The target was a DUF3244 domain-containing protein from the Bacteroidaceae, possibly just one domain of the full protein, and the binder was a 126-residue nanobody.

Target sequence: MKKIFLLFMGLVLFSDYAFADKNIELKTNESPVSVSQNQIPINATQSSTAIDILFLKGAVYKVIVTGAEGIVYQNEITVKTFDTVIIDISQYKSGNYNIYFYDKEGNEITGDFVL

Starting nanobody: QVQLVESGGGLVQAGDSLRLSCAASGRTFSDYLMGWFRQALGKEREFVAVIRWNRGRTYYTDSVKGRFTISRDNAKNTVYLQMNSLKPEDTAVYYCARFDYTTDGDILRPDEEVYWGQGTQVTVSS

Predicted structure:
């Protein structure tokens, strides 16, 4: 872990001080009461530059991210257990975003994040 | 080469607690998952809890959420599994495991070579 200040410029590259990853709370499109967060086989977190998506179960998903301007990311991915997909958001504008996961059976898992 | 050394298993009664430890030797420059799997007699080995090492994020199988806690000590390169409110159904051989990530396009994927510990028996009697 590197913790170096550039003394006379005040420029700081402290990756461990900048921003802690935030959990992205995921929900199904079915009743929240009948499907707990514990049944969702996807965990997503946000950093300042990326969405990090860990899959707990193998599947095929269509992954879509939308912002104020519409779709900003769309991909169909085939994942195995413990695969991680990283979406680079470093060039996204500040604002509200939604993320969607669609499986082949038409089930929808959703979350949101703010930049 | 990564070697995993487990400790902390034993025989306890329902409702008791145990703490498992797994010390890793060796090093890696990649991100990895480390944690615990278990295999009950006559069953397939199942995921219990893992921690994403570089980010400290933890993930649990449903049946242990709220009862088990995985944690790490970076200085000792060690993971712990605190097991509270143990049930007879938790009886199994508990294996420490480490999955090093490799890149496959836009996917970080666990390498096919998984590092396993020797296993430690946990037995919960009623």
């Amino acid at each position: 872990m590197k913790k170096i200040f550039l003394l006379f410029m005040g420029l700081v590259l402290f990756s461990d001080y900048a921003f802690a990853d935030k959990n992205i709370e995921l929900k199904t499109n079915e009743s929240p009461v009948s499907v707990s967060q514990n049944q969702i086989p996807i965990n997503a977190t946000q950093s300042s530059t990326a969405i990090d998506i860990l899959f707990l179960k193998g599947a095929v998903y269509k992954v879509i991210v939308t912002g104020a301007e519409g779709i900003v990311y769309q991909n169909e991915i085939t994942v195995k257990t413990f695969d991680t997909v990283i979406i680079d958001i470093s060039q996204y504008k500040s604002g509200n975003y939604n993320i969607y996961f669609y499986d082949k059976e038409g089930n929808e898992i959703t979350g949101d994040f703010v930049l | 080469q990564v070697q995993l050394v487990e400790s902390g298993g034993g025989l306890v009664q329902a409702g008791d607690s145990l703490r498992l430890s797994c010390a890793a030797s060796g090093r890696t420059f990649s991100d990895y998952l480390m944690g615990w799997f278990r295999q009950a007699l006559g069953k397939e080995r199942e995921f219990v809890a893992v921690i994403r090492w570089n980010r400290g994020r933890t993930y649990y199988t449903d049946s242990v959420k709220g009862r088990f806690t995985i944690s790490r000590d970076n200085a000792k390169n060690t993971v712990y599994l605190q097991m509270n409110s143990l049930k007879p159904e938790d009886t199994a051989v508990y294996y420490c495991a480490r999955f090093d990530y490799t890149t496959d396009g836009d996917i970080l994927r666990p390498d096919e070579e998984v590092y396993w510990g020797q296993g430690t028996q946990v037995t919960v009697s009623s």

The site lay mostly on the target's β-strands, with hydrophobic Leu54, Phe82 and Ile86 among polar Thr84 and acidic Asp52 and Asp83 (numbering is sequential along each chain, with no antibody scheme). At the start, side chains from the nanobody's framework and all three CDR loops surrounded target Phe82. CDR2 reached the area around target Asp52, while CDR3 ran alongside target residues 82 to 86.

All structures and effects described here were computed rather than measured, with each outcome resting on how a structure prediction model rated the interface.

## Step 1: Tyr101

The first mutation changed tyrosine 101 to phenylalanine in CDR3. The tyrosine had hydrogen-bonded to target Thr84 and to the backbone of target Phe82.

Predicted affinity fell. Phenylalanine only grazed those residues, and nanobody Leu108 lost its side-chain contact with Thr84. Keeping the bulky ring without its hydroxyl probably left it nothing useful to do in this polar spot. The starting design remained the current lead.

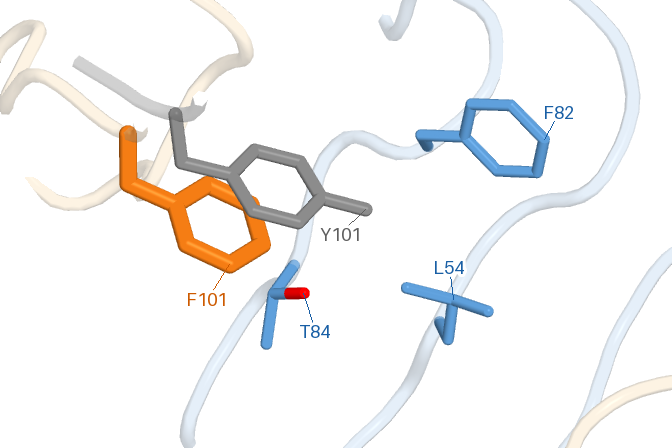
Tyrosine 101 to phenylalanine near target Leu54, Phe82 and Thr84, with the old side chain in gray, the new one in orange and target residues in blue. These views use one predicted model apiece and draw its polar contacts as dashes; the description keeps to bonds found in a majority of the models.

## Step 2: Val50

CDR2 valine 50, part of the cluster around target Phe82, was changed to arginine.

This was predicted to be strongly deleterious, and the model could no longer place the nanobody reliably. A long, charged side chain was probably hard to accommodate in such hydrophobic surroundings.

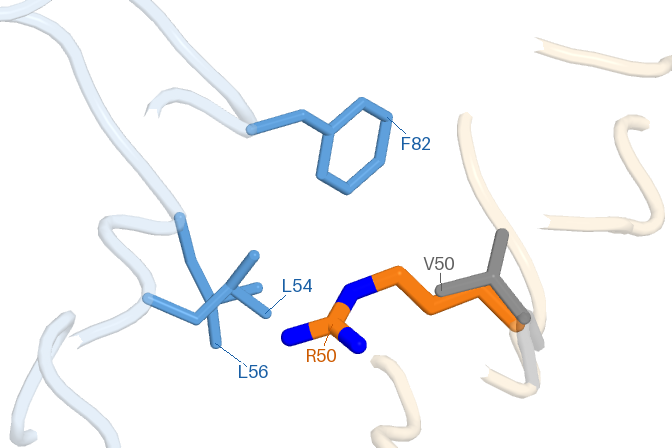
Valine 50 to arginine, overlaid on the earlier pose, with target Leu54, Leu56 and Phe82.

## Step 3: Arg109

In CDR3, arginine 109 lay against target Asp83 and formed a salt bridge with it. This step changed it to histidine.

The variant was expected to be a weaker binder. Histidine hydrogen-bonded to Asp83, but the pose shifted: CDR2 gained contacts while nanobody Leu33 and Phe47 came away from target Phe82. Shorter and mostly uncharged, histidine was likely a poor substitute in the ion pair.

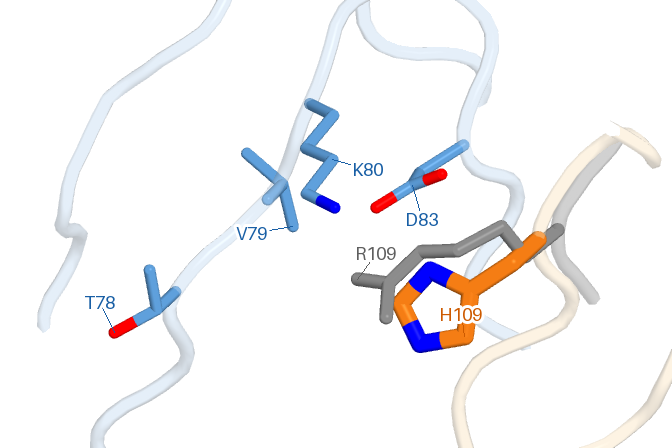
Arginine 109 to histidine beside target Thr78, Lys80 and Asp83.

## Step 4: Arg109

The same salt-bridging residue was mutated next, this time arginine 109 to threonine.

The change was computed to be unfavorable. Threonine also hydrogen-bonded to target Asp83, and the other contacts held. Together with step 3, this suggested that a neutral hydrogen bond could not replace arginine's charge and reach.

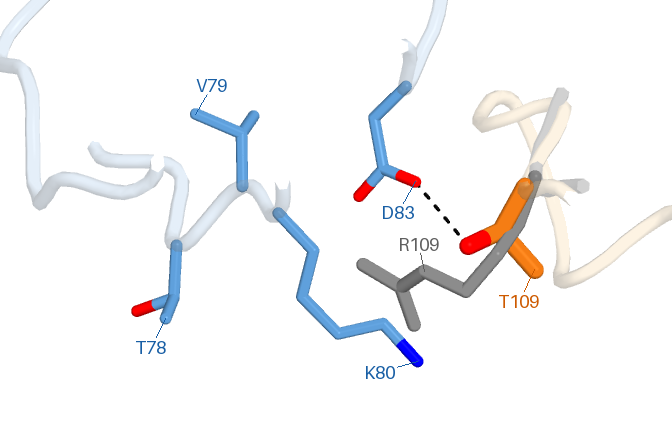
Arginine 109 to threonine beside target Thr78, Lys80 and Asp83.

## Step 5: Arg57, Tyr59 and Tyr101

Three mutations came together: arginine 57 to threonine, tyrosine 59 to isoleucine and tyrosine 101 to valine. In CDR2, Arg57 had hydrogen-bonded to target Asn23 and touched Thr45, while Tyr59 rested on target Asn43 and Leu54. Tyr101 had the hydrogen bonds described in step 1.

Predicted affinity rose, and this variant became the current lead. Thr57 hydrogen-bonded to target Asp52 and touched Leu54, while Ile59 met a hydrophobic patch of target Ile42, Leu54 and Leu56. Val101 made no lasting contact, so the tyrosine's hydrogen bonds were dispensable in this combination. Smaller side chains may have let CDR2 fit the strands more snugly, but no single mutation could be credited.

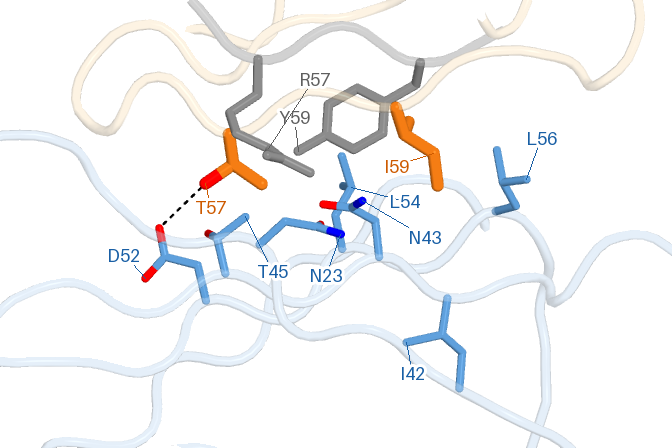
Tyrosine 59 to isoleucine and arginine 57 to threonine, with target Ile42, Asp52, Leu54 and Leu56.

## Step 6: Glu112

Glutamate 112 to tyrosine altered a CDR3 residue that had no persistent contact with the target.

The mutation was predicted to destabilize the complex greatly. Tyrosine found no partner either, and nanobody Phe47, Val50 and Arg52 lost contacts with target Leu56, Phe82 and Thr84, respectively. Contacts at position 112 did not explain this, though an effect on loop shape was possible.

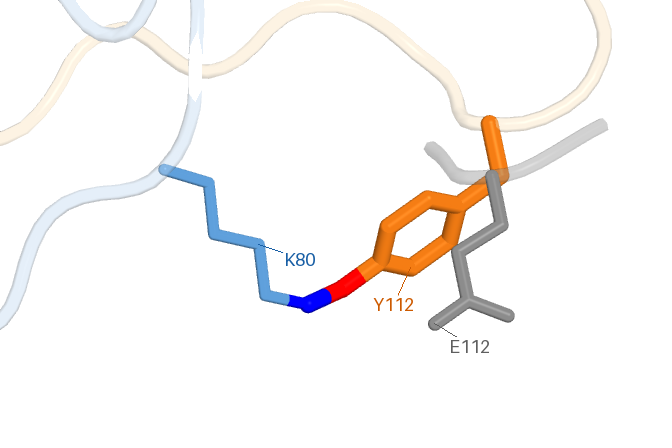
Glutamate 112 to tyrosine, shown with target Lys80.

## Step 7: Ile59

Isoleucine 59, which sat against target Ile42, Leu54 and Leu56, was changed to lysine.

Predicted affinity fell sharply. Lysine formed a salt bridge with target Asp52, but the pose moved, nanobody Thr57 lost its hydrogen bond to that aspartate, and nanobody Leu33 and Val50 left target Phe82. The new ion pair apparently cost more in overall fit than it contributed.

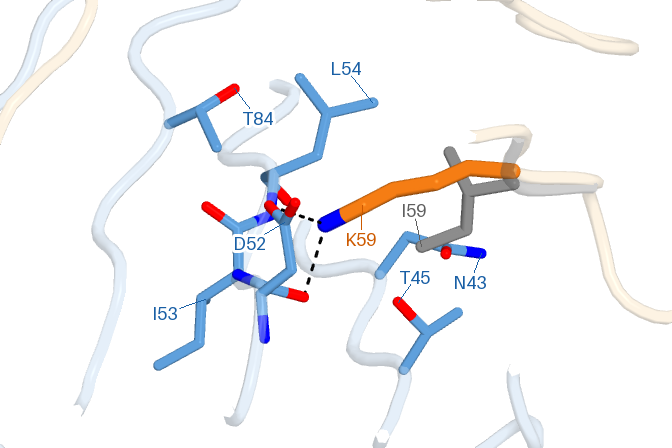
Isoleucine 59 to lysine, with the old binder overlaid on the new pose, near target Asn43, Asp52 and Leu54.

## Step 8: Leu108

This step changed leucine 108 to phenylalanine. The CDR3 leucine touched target Ile86 and shared a backbone-to-backbone hydrogen bond with target Thr84.

The mutation was predicted to be neutral, and the current lead was kept. Phenylalanine preserved both interactions and added side-chain contact with Thr84. The backbone bond, which most amino acids can make, probably mattered more than the side chain.

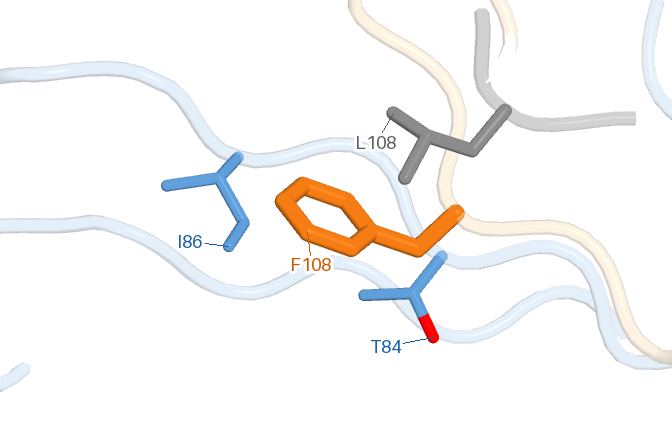
Leucine 108 to phenylalanine beside target Thr84 and Ile86.

## Step 9: Pro110

Proline 110, a CDR3 residue resting against target Phe82, was changed to phenylalanine.

The result was computed to be highly unfavorable, with no dependable binding arrangement. Target Phe82 was already closely surrounded, so another aromatic ring may simply not have fitted.

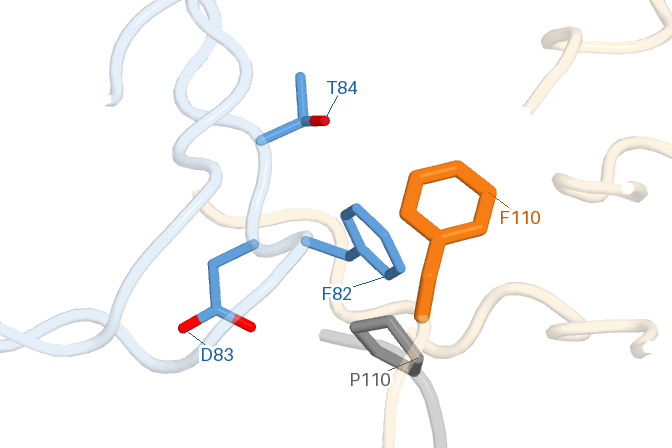
Proline 110 to phenylalanine near target Phe82, Asp83 and Thr84.

## Step 10: Pro110

The next mutation at this contact with target Phe82 was proline 110 to valine.

It was predicted to be beneficial and joined the current lead. Valine kept the Phe82 contact, and its backbone hydrogen-bonded to target Lys80 and Asp83. Nanobody Asp106 gained a backbone pairing with target Ile86, and nanobody Ile107 reached target Ile77, although some contacts were lost, including that of nanobody Ile59 with target Leu56.

Proline lacks a backbone NH and restricts loop geometry. Valine probably removed those limits while staying compact enough to fit, unlike phenylalanine.

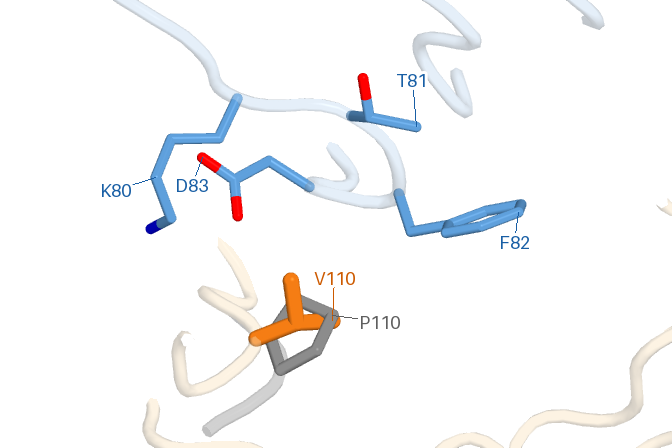
Proline 110 to valine, with target Lys80, Phe82 and Asp83.

## Step 11: Ile59, Val101 and Asp111

This step combined isoleucine 59 to tyrosine, valine 101 to phenylalanine and aspartate 111 to leucine. Ile59 now touched target Asn43 and Leu54, while the other two had no stable target contacts.

A much weaker binder was expected, and the model settled on no trustworthy pose. Returning rings to positions 59 and 101 may have crowded the interface, but their effects could not be separated from the loss of the aspartate.

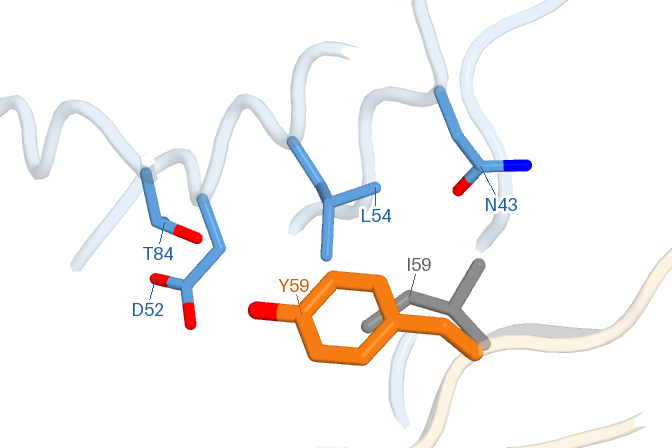
Isoleucine 59 to tyrosine, overlaid on the earlier pose, with target Asn43, Asp52 and Leu54.

## Step 12: Arg109

Arginine 109 to threonine was tried in the current lead, where the arginine hydrogen-bonded to the backbone of target Thr78 as well as forming its salt bridge with Asp83.

Predicted affinity dropped steeply. Threonine only brushed target Lys80 and Asp83, and a regained contact between nanobody Ile59 and target Leu56 did not compensate. The penalty exceeded that in step 4, perhaps because arginine now had more interactions to lose.

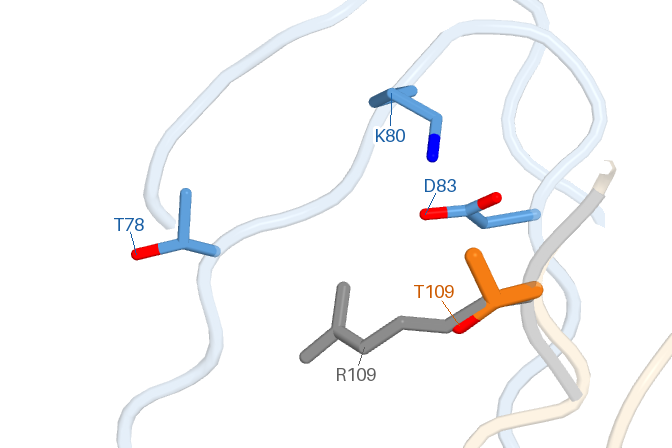
Arginine 109 to threonine near target Thr78, Lys80 and Asp83.

## Step 13: Leu108

Leucine 108, still paired with the backbone of target Thr84 and touching Ile86, was changed to histidine.

Predicted affinity was essentially unchanged, so leucine stayed. Histidine kept the backbone bond and lay against both target residues. With aliphatic, aromatic and polar side chains all tolerated, this position seemed to work mainly through its backbone.

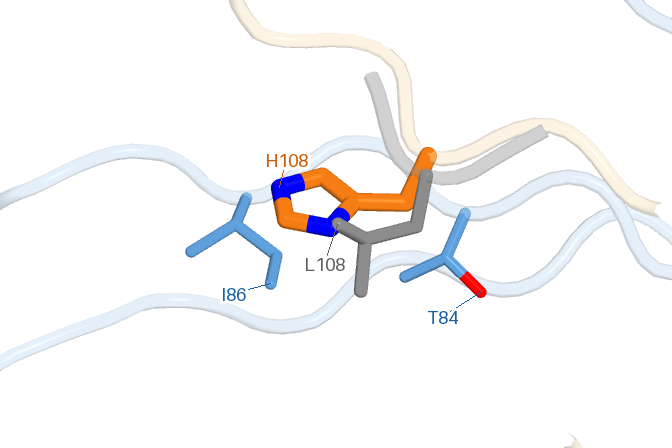
Leucine 108 to histidine beside target Thr84 and Ile86.

## Step 14: Leu33, Val50 and Thr57

The mutations were leucine 33 to isoleucine, valine 50 to proline and threonine 57 to serine. Leu33, in CDR1, touched target Phe82, Val50 no longer had a consistent contact, and Thr57 hydrogen-bonded to target Asp52.

The set was predicted to destabilize the complex substantially. Ser57 kept the hydrogen bond and Pro50 reached target Leu54, but Ile33 lost Phe82. Nanobody Arg52 and Arg55 also let go of target Thr84 and Ile86, respectively. Looser packing around Phe82 or a strand distorted by proline could have been responsible.

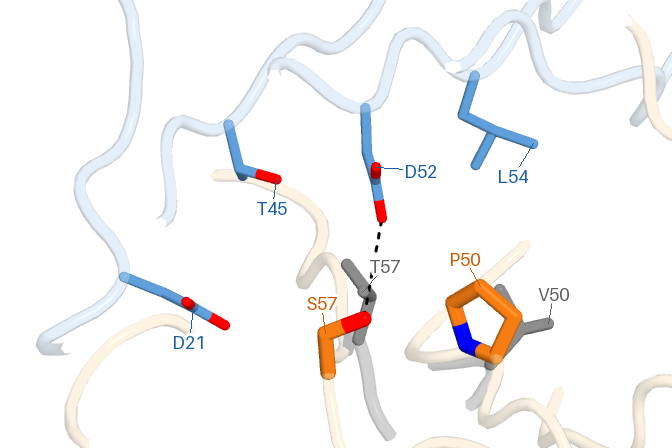
Threonine 57 to serine and valine 50 to proline, with target Thr45, Asp52 and Leu54.

## Step 15: Thr58, Ile59 and Phe99

Here threonine 58 was changed to serine, isoleucine 59 to arginine and phenylalanine 99 to proline. Thr58 had no regular target partner, Ile59 touched target Asn43 and Leu54, and Phe99 in CDR3 leaned on target Phe82.

The combination was computed to be very unfavorable and gave no credible pose. It put a positive charge at position 59, as in step 7, and removed an aromatic neighbor of Phe82. Either was a plausible cause, though neither was isolated.

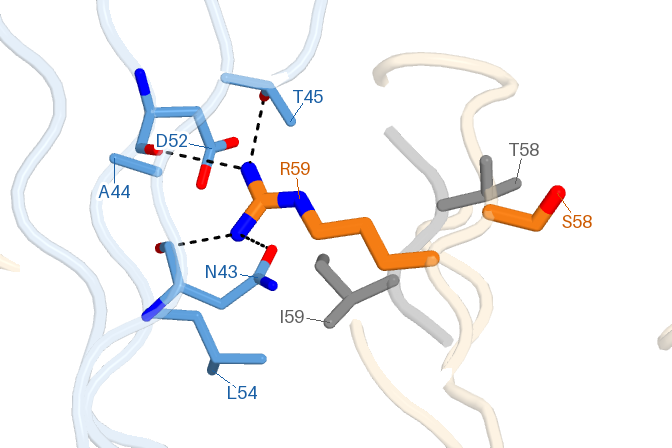
Isoleucine 59 to arginine and threonine 58 to serine, with target Asn43, Asp52 and Leu54.

## Step 16: Arg109

Arginine 109 to leucine replaced the side chain that engaged target Asp83 and the Thr78 backbone.

This was predicted to be severely deleterious, leaving the nanobody's placement uncertain. Leucine offers neither a charge nor side-chain hydrogen bonds, so the result fitted the inference that this position needed a long, positive group.

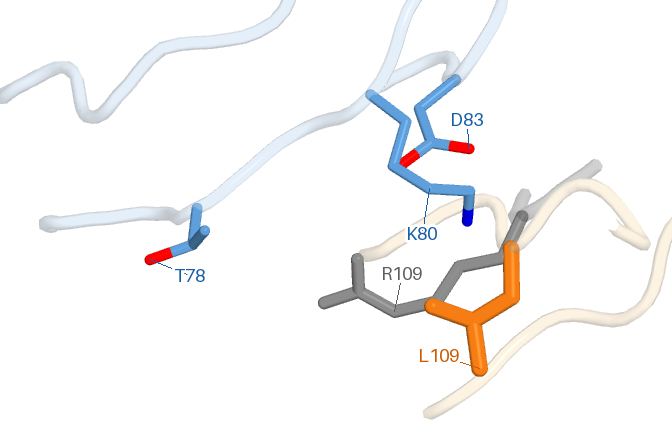
Arginine 109 to leucine, overlaid on the earlier pose, with target Thr78, Lys80 and Asp83.

## Step 17: Arg52

The nanobody's arginine 52 was changed to threonine. Initially salt-bridged to target Asp52, this CDR2 arginine hydrogen-bonded to target Thr84 in the current lead.

The effect was predicted to be neutral, and the mutation was not kept. Threonine only skimmed target Leu54. Nanobody Asn54 took over from Thr57 in hydrogen-bonding to target Asp52, and nanobody Arg55 traded target Ile86 for Ser47. Such rearrangements may have offset the losses, which included nanobody Phe37's contact with target Phe82.

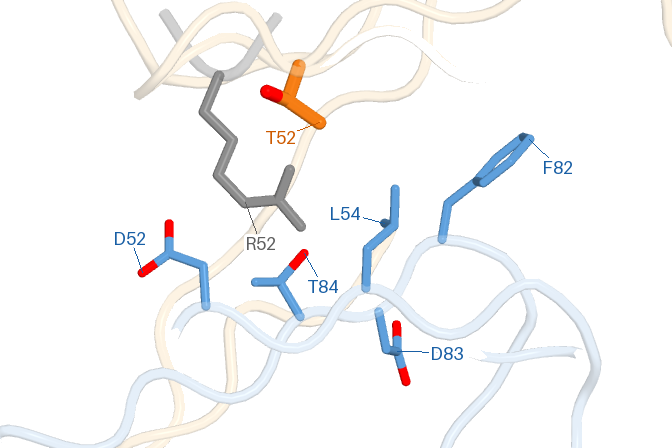
Arginine 52 to threonine, with target Asp52, Leu54 and Thr84.

## Step 18: Val50, Val110 and Glu112

This step made valine 50 to methionine, valine 110 to glutamate and glutamate 112 to tryptophan. Val50 lacked a firm contact, Val110 touched target Phe82 and bonded through its backbone to Lys80 and Asp83, and Glu112 lightly met target Lys80.

Predicted affinity fell a long way, and no reliable complex emerged. Glu110 may have been repelled by target Asp83, but larger residues at positions 50 and 112 had also fared badly alone, so the cause remained unresolved.

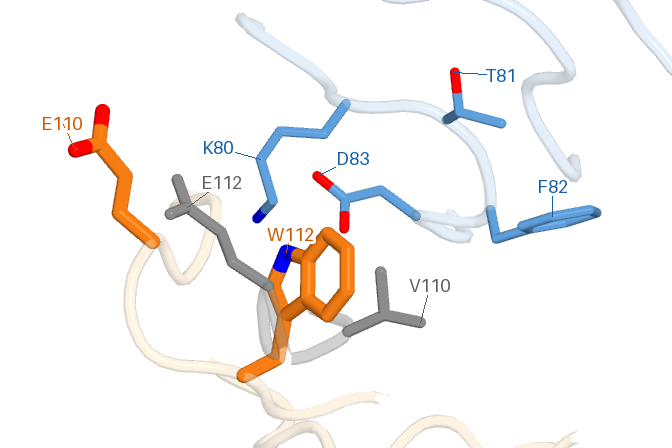
Valine 110 to glutamate and glutamate 112 to tryptophan, overlaid on the earlier pose, with target Lys80, Phe82 and Asp83.

## The final design

The best design came from step 10 and carried arginine 57 to threonine, tyrosine 59 to isoleucine, tyrosine 101 to valine and proline 110 to valine. It was expected to be a much stronger binder than the start, and its interface was modelled with confidence.

Final nanobody: QVQLVESGGGLVQAGDSLRLSCAASGRTFSDYLMGWFRQALGKEREFVAVIRWNRGTTIYTDSVKGRFTISRDNAKNTVYLQMNSLKPEDTAVYYCARFDVTTDGDILRVDEEVYWGQGTQVTVSS

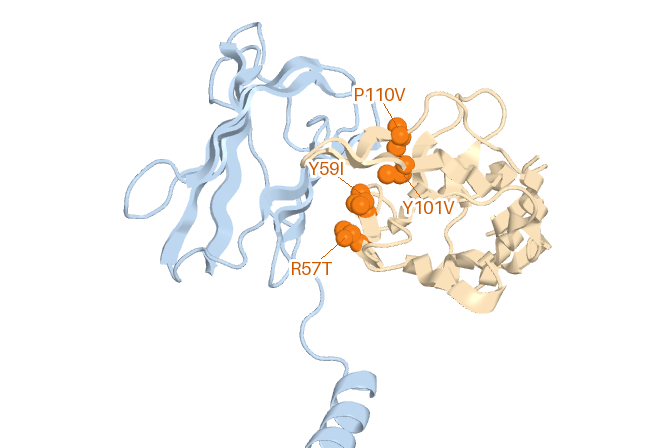
The final complex, with the target in pale blue, the nanobody in pale orange and the side chains that differ from the start as orange spheres.

## What this target wants from a binder

The predictions favored a close hydrophobic cradle for target Phe82, supplied by nanobody Leu33, Phe37, Phe47, Phe99 and Val110. They also favored CDR3 backbone hydrogen bonds, from positions 106, 108 and 110, along target residues 80 to 86. Position 110 did best with compact valine, whereas 108 accepted varied side chains. The clearest side-chain preference was for arginine at 109, facing target Asp83.

In CDR2, the favored design placed Arg55 and a small polar residue at 57 against target Asp52, with isoleucine at 59 over target Leu54. The residues at 57 and 59 were favored as a set with Val101, while nanobody Arg52 was replaceable.

The models argued against giving up Arg109, adding positive charge at 50 or 59, and introducing aromatic rings at 110 or 112. A new salt bridge was no guarantee of higher predicted affinity when it came at the expense of the fit around target Phe82.